# Nanobody variants against a CAT RNA binding domain

The target is a CAT RNA binding domain-containing protein from Corynebacterium.

Target sequence: MKIVRVLNNNVVLATRDDGGEVVLTGWGLGFGKKAGQPVDKSKVKQVFVPEHGRNVDNMGSLLASLDLDYVDLATNLVDGVAGALIPHPESATVIALADHIQMSIKGRA

Starting nanobody, numbered sequentially along the chain: QVQLVESGGSLVQPGGSLRLSCAASGRTSSIIIMGWFRQAPGKEREFVAAINVVLDKPNYADSAKGRFTLSRDNTKNTVYLQMNSLKPDDTAVYYCAAMRNSFRGYYAGLFDYWGQGTQVTVSS

In silico complex, binder last:
Amino acid sequence: MKIVRVLNNNVVLATRDDGGEVVLTGWGLGFGKKAGQPVDKSKVKQVFVPEHGRNVDNMGSLLASLDLDYVDLATNLVDGVAGALIPHPESATVIALADHIQMSIKGRA
Amino acid sequence: QVQLVESGGSLVQPGGSLRLSCAASGRTSSIIIMGWFRQAPGKEREFVAAINVVLDKPNYADSAKGRFTLSRDNTKNTVYLQMNSLKPDDTAVYYCAAMRNSFRGYYAGLFDYWGQGTQVTVSS
């Protein structure tokens, strides 16, 4: 799995071995890395696949704008309710929730 | 669209072994996690084992640890469940399942795609 673009220290775009594009998050995942280098899989915390017809670069930019602590919190919250209340949760739900949490805590820019 | 096809379910004696296969086809690049659930008659569907196919990270239910092993064919979008030391309590329909998201829970509601199931019977 190879890096396509480093978005920040914690978020990269990568190509799977089967050619699919993914957004990867993880603490220090992008630090000191460049396009074409292999991904350090041991640092990957979460894998995001865009919905069909959506731009992987846009999803990556949204994730790069978020603190990974809020992404992690949103993931855990959706995970906790999806087992009981919400079938088939989407990546967009996690990202939207993380953005709302971040905006509520940090206020407006 | 993803299709999952299980194979390898059979009748075996206690202490025997089986290898289940699940082949994925269609938009397989959307799959992050593939795994196995099972359902015995009158019981709820329960998690057995799953692998993150992007990171090659397996996870096992407590009932499967030490007896069952996940593996995959890197070139065929196929996962295998090697089941050893089979017991009558392992009798169930085994379902392959796949998830487009990398959630941490292994609840059936998180899985987007399901196979038709393959029967495993361990005779007493």

All structures and binding outcomes here are computed predictions, and none has been tested by experiment.

## 1. Asn101Lys and Ser102Tyr

In the binder's CDR3, Asn101 hydrogen-bonded to the target's Pro89 and Ser91, and Ser102 to the backbone of target Val47. The variant was predicted to bind far less avidly than the starting sequence, which remained the working design.

No reliable complex emerged. Lysine may have put a charge among nonpolar groups, or tyrosine may have crowded the target's strand.

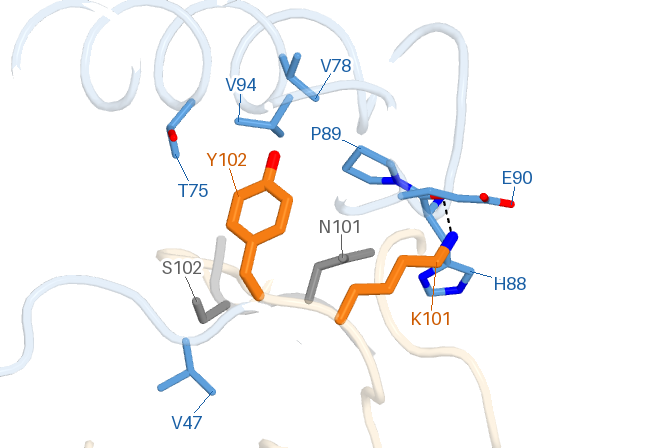
Asn101Lys and Ser102Tyr near target Val47, Pro89 and Val94, with old side chains gray, new ones orange and target residues blue. Each close-up shows one of several predicted models, with close polar atoms joined by dashes; the description keeps to bonds found in a majority of the models.

## 2. Ile32Val and Arg104Gly

Ile32 in CDR1 rested against target Val47 and Val49. Arg104 in CDR3 formed a salt bridge with target Asp72 and hydrogen bonds with Asn76 and Asp79, but lay near the positive Lys45. Introducing both mutations left predicted affinity about unchanged, and neither was kept.

Val32 reached both valines, and Gly104 retained the backbone bond to Asp79. The arginine side chain seemed dispensable, perhaps because repulsion offset its attractions.

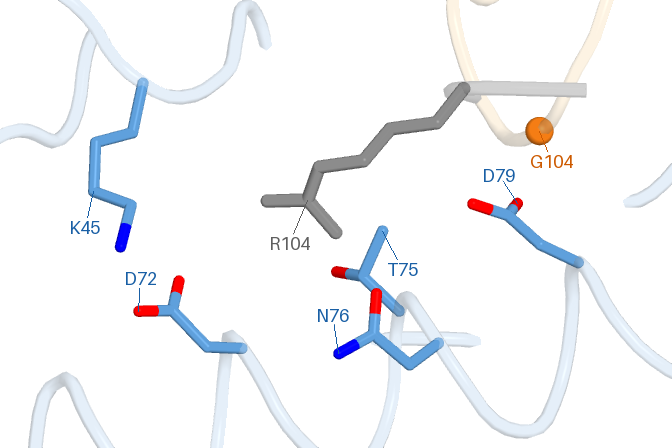
Arg104Gly with target Lys45, Asp72, Asn76 and Asp79.

## 3. Val54Ile and Ser102Lys

Val54 in CDR2 nestled against target Met1, Arg16 and Val47, while Ser102 bonded to Val47's backbone. The computed binding call was a large loss, so the working design stood.

The binder's placement became uncertain. Lysine may have been repelled by target Lys45, though isoleucine could also have overfilled its niche.

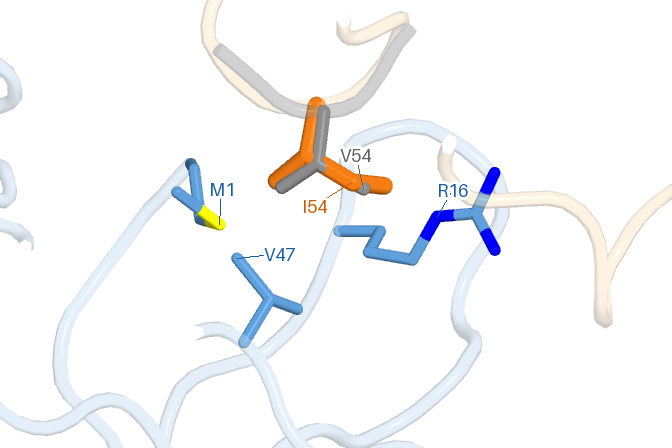
Val54Ile with target Met1, Arg16 and Val47.

## 4. Thr28Arg, Val54Asp and Arg104Phe

Thr28 in CDR1 only grazed target Arg16. Val54 lay against target Met1, Arg16 and Val47, and Arg104 bonded to Asp72, Asn76 and Asp79. This variant was expected to bind much less avidly than the working design and was dropped.

It had no dependable binding geometry. Plausible causes included a positive charge near Arg16 and a carboxylate on a partly nonpolar patch.

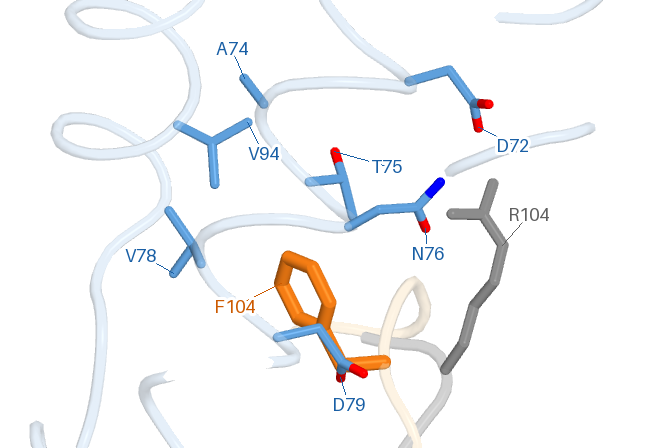
Arg104Phe laid onto the earlier design's pose, near target Asp72, Asn76 and Asp79.

## 5. Ser29Gly, Val53Ala and Tyr107Gly

The backbone of Ser29 in CDR1 bonded to target Arg16, which Val53 in CDR2 merely brushed. Tyr107 in CDR3 lightly touched target Asp79. The mutations decreased predicted affinity and were discarded.

Positions 29 and 53 kept their contacts, while Gly107 had no stable partner. So small a change explained little, although added glycines may have loosened the loops.

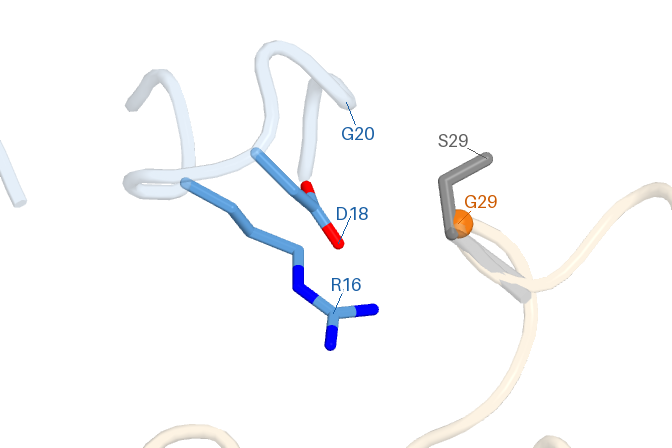
Ser29Gly with target Arg16, Asp18 and Gly20.

## 6. Ile32Pro and Tyr107Phe

Ile32 covered target Val47 and Val49, and Tyr107 skimmed Asp79. The prediction was a large loss in binding, leaving the working design in place.

No convincing complex formed. Proline, which restricts the backbone and lacks an amide hydrogen, seemed a likelier cause than removing tyrosine's hydroxyl.

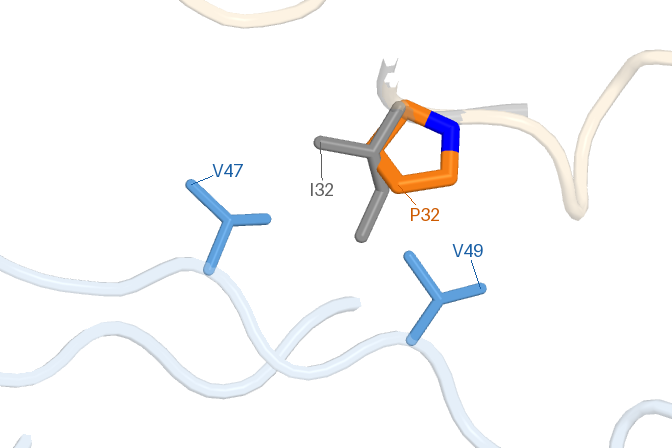
Ile32Pro with target Val47 and Val49.

## 7. Ser102Asp and Gly105Ser

Ser102 bonded to the backbone of target Val47, and Gly105, also in CDR3, used its own backbone to bond to target Asp79. The variant was predicted to bind far more avidly and became the working design.

Asp102 kept the Val47 bond and packed against target Gln46 and Val47. Ser105 added a side-chain hydrogen bond to Asp79. Both thus built on existing bonds, and aspartate may also have suited the nearby positive charge of target Lys45. Their separate contributions were unknown.

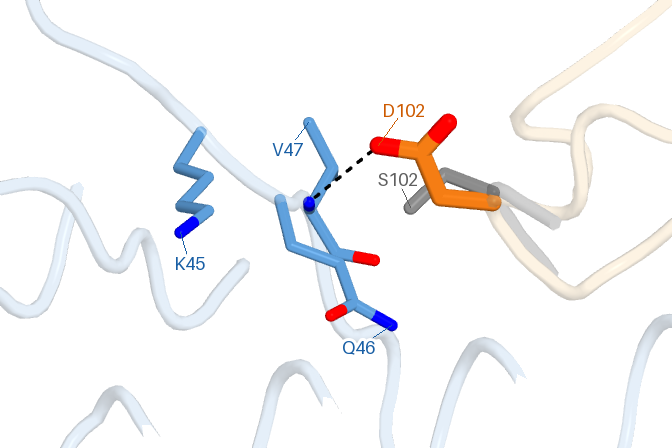
Ser102Asp with target Lys45, Gln46 and Val47.

## 8. Arg104Asn and Gly109Leu

Arg104 now made only its backbone bond to target Asp79, while Gly109 in CDR3 paired backbone to backbone with target His88. Introducing these mutations sharply decreased predicted affinity, and they were set aside.

The model could not place the binder reliably. Since position 104 had tolerated losing its side chain, suspicion fell on leucine, which may have distorted a turn suited to glycine.

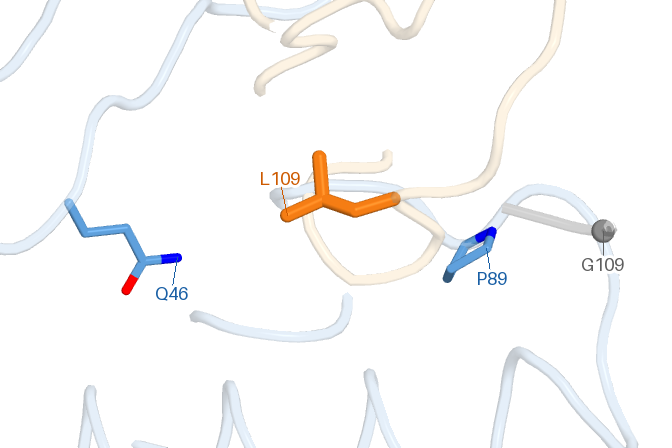
Gly109Leu laid onto the earlier design's pose, with target Gln46 and Pro89.

## 9. Phe103Tyr and Ser105Gln

Phe103 in CDR3 sat among target Thr75, Val78, Asp79, Pro89 and Val94, and Ser105 hydrogen-bonded to Asp79. The computed call was a loss, and neither mutation was retained.

Tyr103 gained a bond to Pro89's backbone but left Thr75. Gln105 touched Asp79 without hydrogen-bonding to it. Glutamine was probably too long to replace serine, and tyrosine's hydroxyl may have shifted the ring.

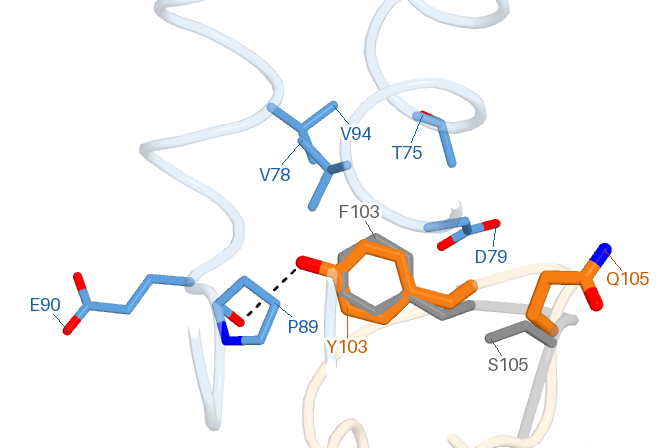
Phe103Tyr and Ser105Gln with target Thr75, Val78, Asp79, Pro89 and Val94.

## 10. Ser29Asn and Asp102Thr

Ser29 made a backbone bond to target Arg16. Asp102 packed against target Gln46 and Val47 and bonded to the latter's backbone. The variant was expected to bind far less avidly than the working design, which was kept.

Asn29 preserved its bond and reached target Gly20. Thr102 retained its hydrogen bond but lost the packing, and binder Arg27 parted from target His52. Losing aspartate's fit and charge plausibly contributed, though CDR1 had changed too.

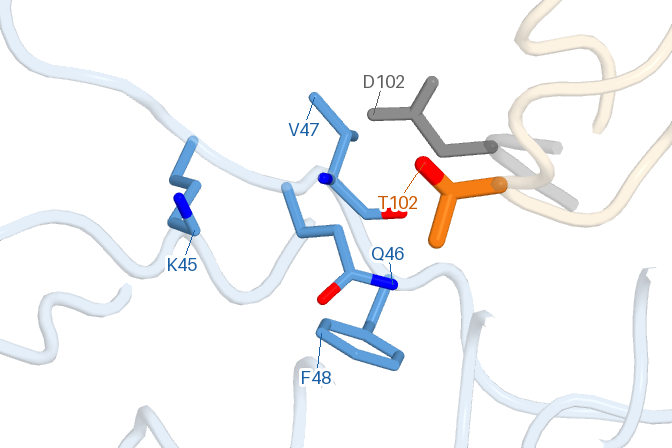
Asp102Thr with target Lys45, Gln46, Val47 and Phe48.

## 11. Asn101Phe, Arg104Ser and Tyr107Arg

Asn101 bonded to the backbone of target Pro89 and Ser91, Arg104's backbone bonded to Asp79, and Tyr107 leaned on Gly83. Introducing all three mutations increased predicted affinity, giving a new working design.

Phe101 packed among target Gln46, Phe48, Thr75, Glu90, Ser91 and Val94, and Ser104 kept the backbone bond. Arg107 formed a salt bridge with Asp79 and bonded to the backbone of Asp79 and Ala82. Binder Arg100 also paired with target Glu90. Filling a partly nonpolar hollow and matching acidic residues probably both helped, though no mutation was tested alone.

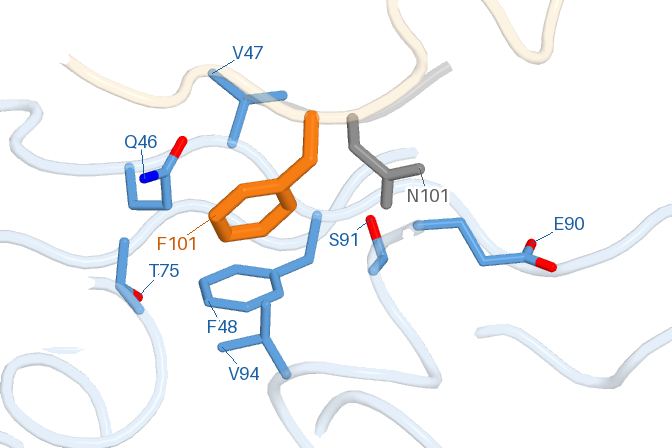
Asn101Phe with target Gln46, Phe48, Thr75, Glu90, Ser91 and Val94.

## 12. Ile32Leu, Val53Glu and Asp112Ser

Ile32 lay on target Val47 and Val49, and Val53 grazed Arg16. Asp112 in CDR3 both packed against and hydrogen-bonded to target His88. The predicted binding call was a loss, so the working design stayed.

The mutated positions kept their contacts, and Glu53 formed no salt bridge with Arg16. However, binder Phe101 lost target Gln46 and Thr75, and Asp102 lost a backbone bond to Gln46, suggesting that CDR3 had shifted indirectly.

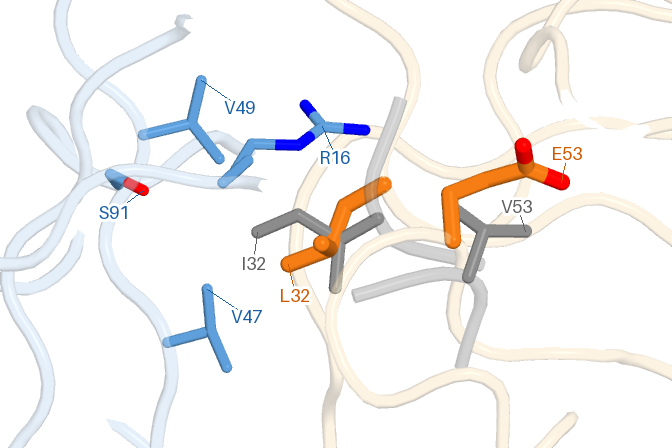
Ile32Leu and Val53Glu with target Arg16, Val47 and Val49.

## 13. Ile32Val and Asp112Thr

Ile32 again started against target Val47 and Val49, and Asp112 against His88, to which it hydrogen-bonded. The variant was predicted to bind more avidly and became the working design.

Val32 touched only Val49, Thr112 packed on His88 without the hydrogen bond, and binder Arg100 lost its bond to His88's backbone. The contacts did not explain the gain. Ile32Val had appeared earlier in a neutral pair, but that different background could not establish which mutation mattered here.

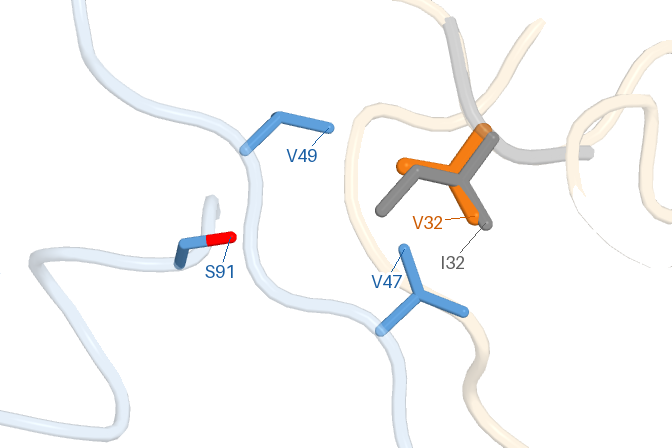
Ile32Val with target Val47, Val49 and Ser91.

## 14. Phe103Met and Gly109Glu

Phe103 filled the site lined by target Thr75, Val78, Asp79, Pro89 and Val94, while Gly109 now just brushed Ala82 and Gly83. The mutations greatly decreased predicted affinity and were rejected.

Met103 no longer reached Pro89 or Val94, Glu109 lay against Gly83, and binder Phe101 and Asp102 lost contacts. Flexible methionine probably filled the site less well than a flat ring, and replacing glycine may have strained the loop.

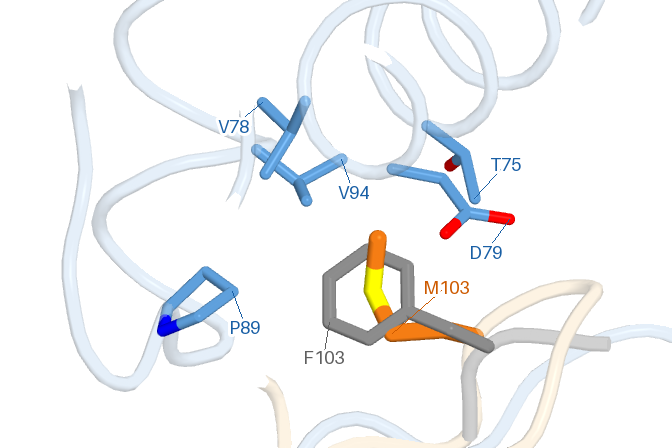
Phe103Met with target Thr75, Val78, Asp79, Pro89 and Val94.

## 15. Leu55Tyr and Asp56Trp

In CDR2, Leu55 packed against target Val44 and Val47, while Asp56 had only a faint contact with Lys41. The computed call was a loss, and the working design was unchanged.

Tyr55 reached the same valines, Trp56 found no lasting partner, and binder Ser105 lost its backbone bond to target Asp79. The added bulk apparently offered nothing to offset removing a negative charge near Lys41.

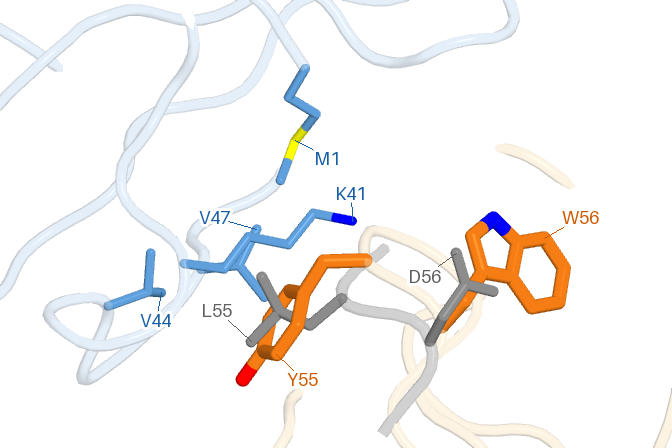
Leu55Tyr and Asp56Trp with target Lys41, Val44 and Val47.

## 16. Leu55Ser, Ser104Leu and Arg107Tyr

Leu55 covered target Val44 and Val47, and Ser104 lightly touched Asp79. Arg107 held target Asp79 and Ala82 through a salt bridge and hydrogen bonds. The variant was expected to bind much less avidly than the working design and was not kept.

No trustworthy complex was obtained. Giving up both a hydrophobic contact and a charge pair may have been too costly, and leucine may have fitted poorly at 104.

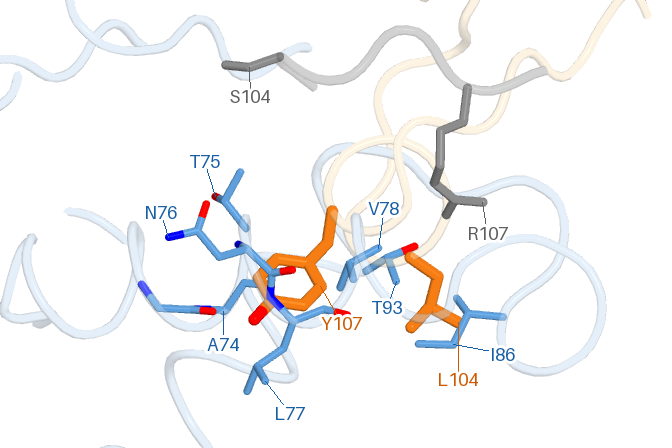
Arg107Tyr and Ser104Leu laid onto the earlier design's pose, near target Thr75, Asn76 and Val78.

## 17. Ser30His and Arg100Tyr

Ser30 in CDR1 grazed target Val49, and Arg100 in CDR3 packed against Glu90 and formed a salt bridge with it. Introducing the pair decreased predicted affinity, so it was not adopted.

His30 bonded to the backbone of target Pro50 and touched Glu51. Tyr100 still lay against Glu90 but could not pair with its charge, a loss that probably outweighed histidine's new contacts.

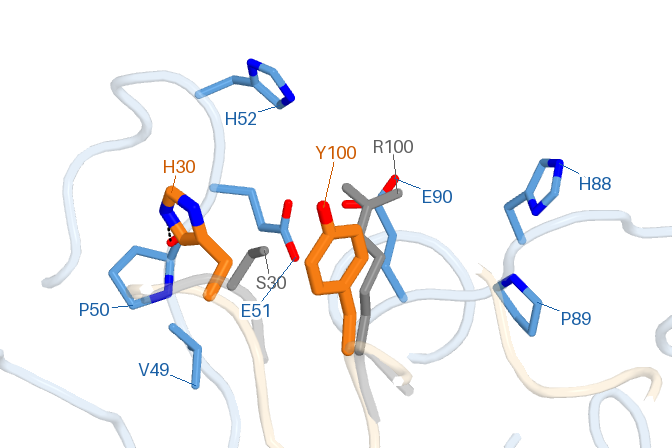
Arg100Tyr and Ser30His with target Val49, Pro50, Glu51 and Glu90.

## The final design and what the target favors

The best design was variant 13, carrying Ile32Val, Asn101Phe, Ser102Asp, Arg104Ser, Gly105Ser, Tyr107Arg and Asp112Thr. It had a confidently modelled interface and was predicted to bind far better than the start.

Final sequence: QVQLVESGGSLVQPGGSLRLSCAASGRTSSIVIMGWFRQAPGKEREFVAAINVVLDKPNYADSAKGRFTLSRDNTKNTVYLQMNSLKPDDTAVYYCAAMRFDFSSYRAGLFTYWGQGTQVTVSS

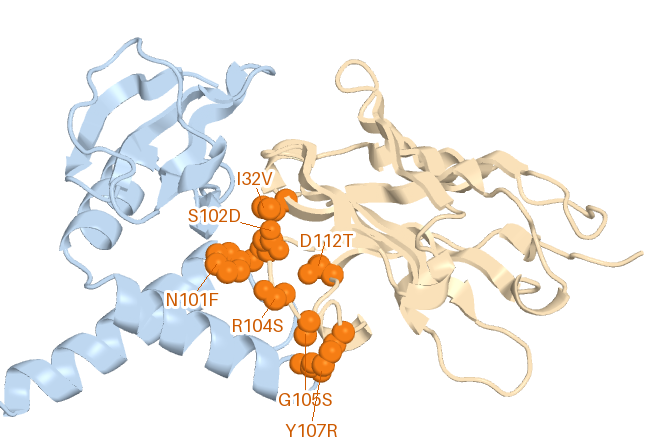
The final complex, with the target pale blue, the binder pale orange and side chains that differ from the start as orange spheres.

The predictions favored an interface carried by CDR3. Phenylalanines at binder positions 101 and 103 filled the surface between the target's Phe48 strand and the helices bearing Thr75, Val78 and Val94. Around them, the preferred residues were aspartate at 102 beside target Gln46, serine at 105 and arginine at 107 for target Asp79, and arginine at 100 for target Glu90. Position 104 accepted a small side chain, and threonine at 112 rested on target His88. Modest aliphatic residues at binder positions 32, 54 and 55 covered target Met1, Val44, Val47 and Val49.

The predictions disfavored variants with lysine at 101 or 102, proline at 32, a replacement for Phe103 or Gly109, bulky aromatics at 55 and 56, or the loss of Arg100 or Arg107. Because mutations always came in groups, these preferences remained inferences about individual positions.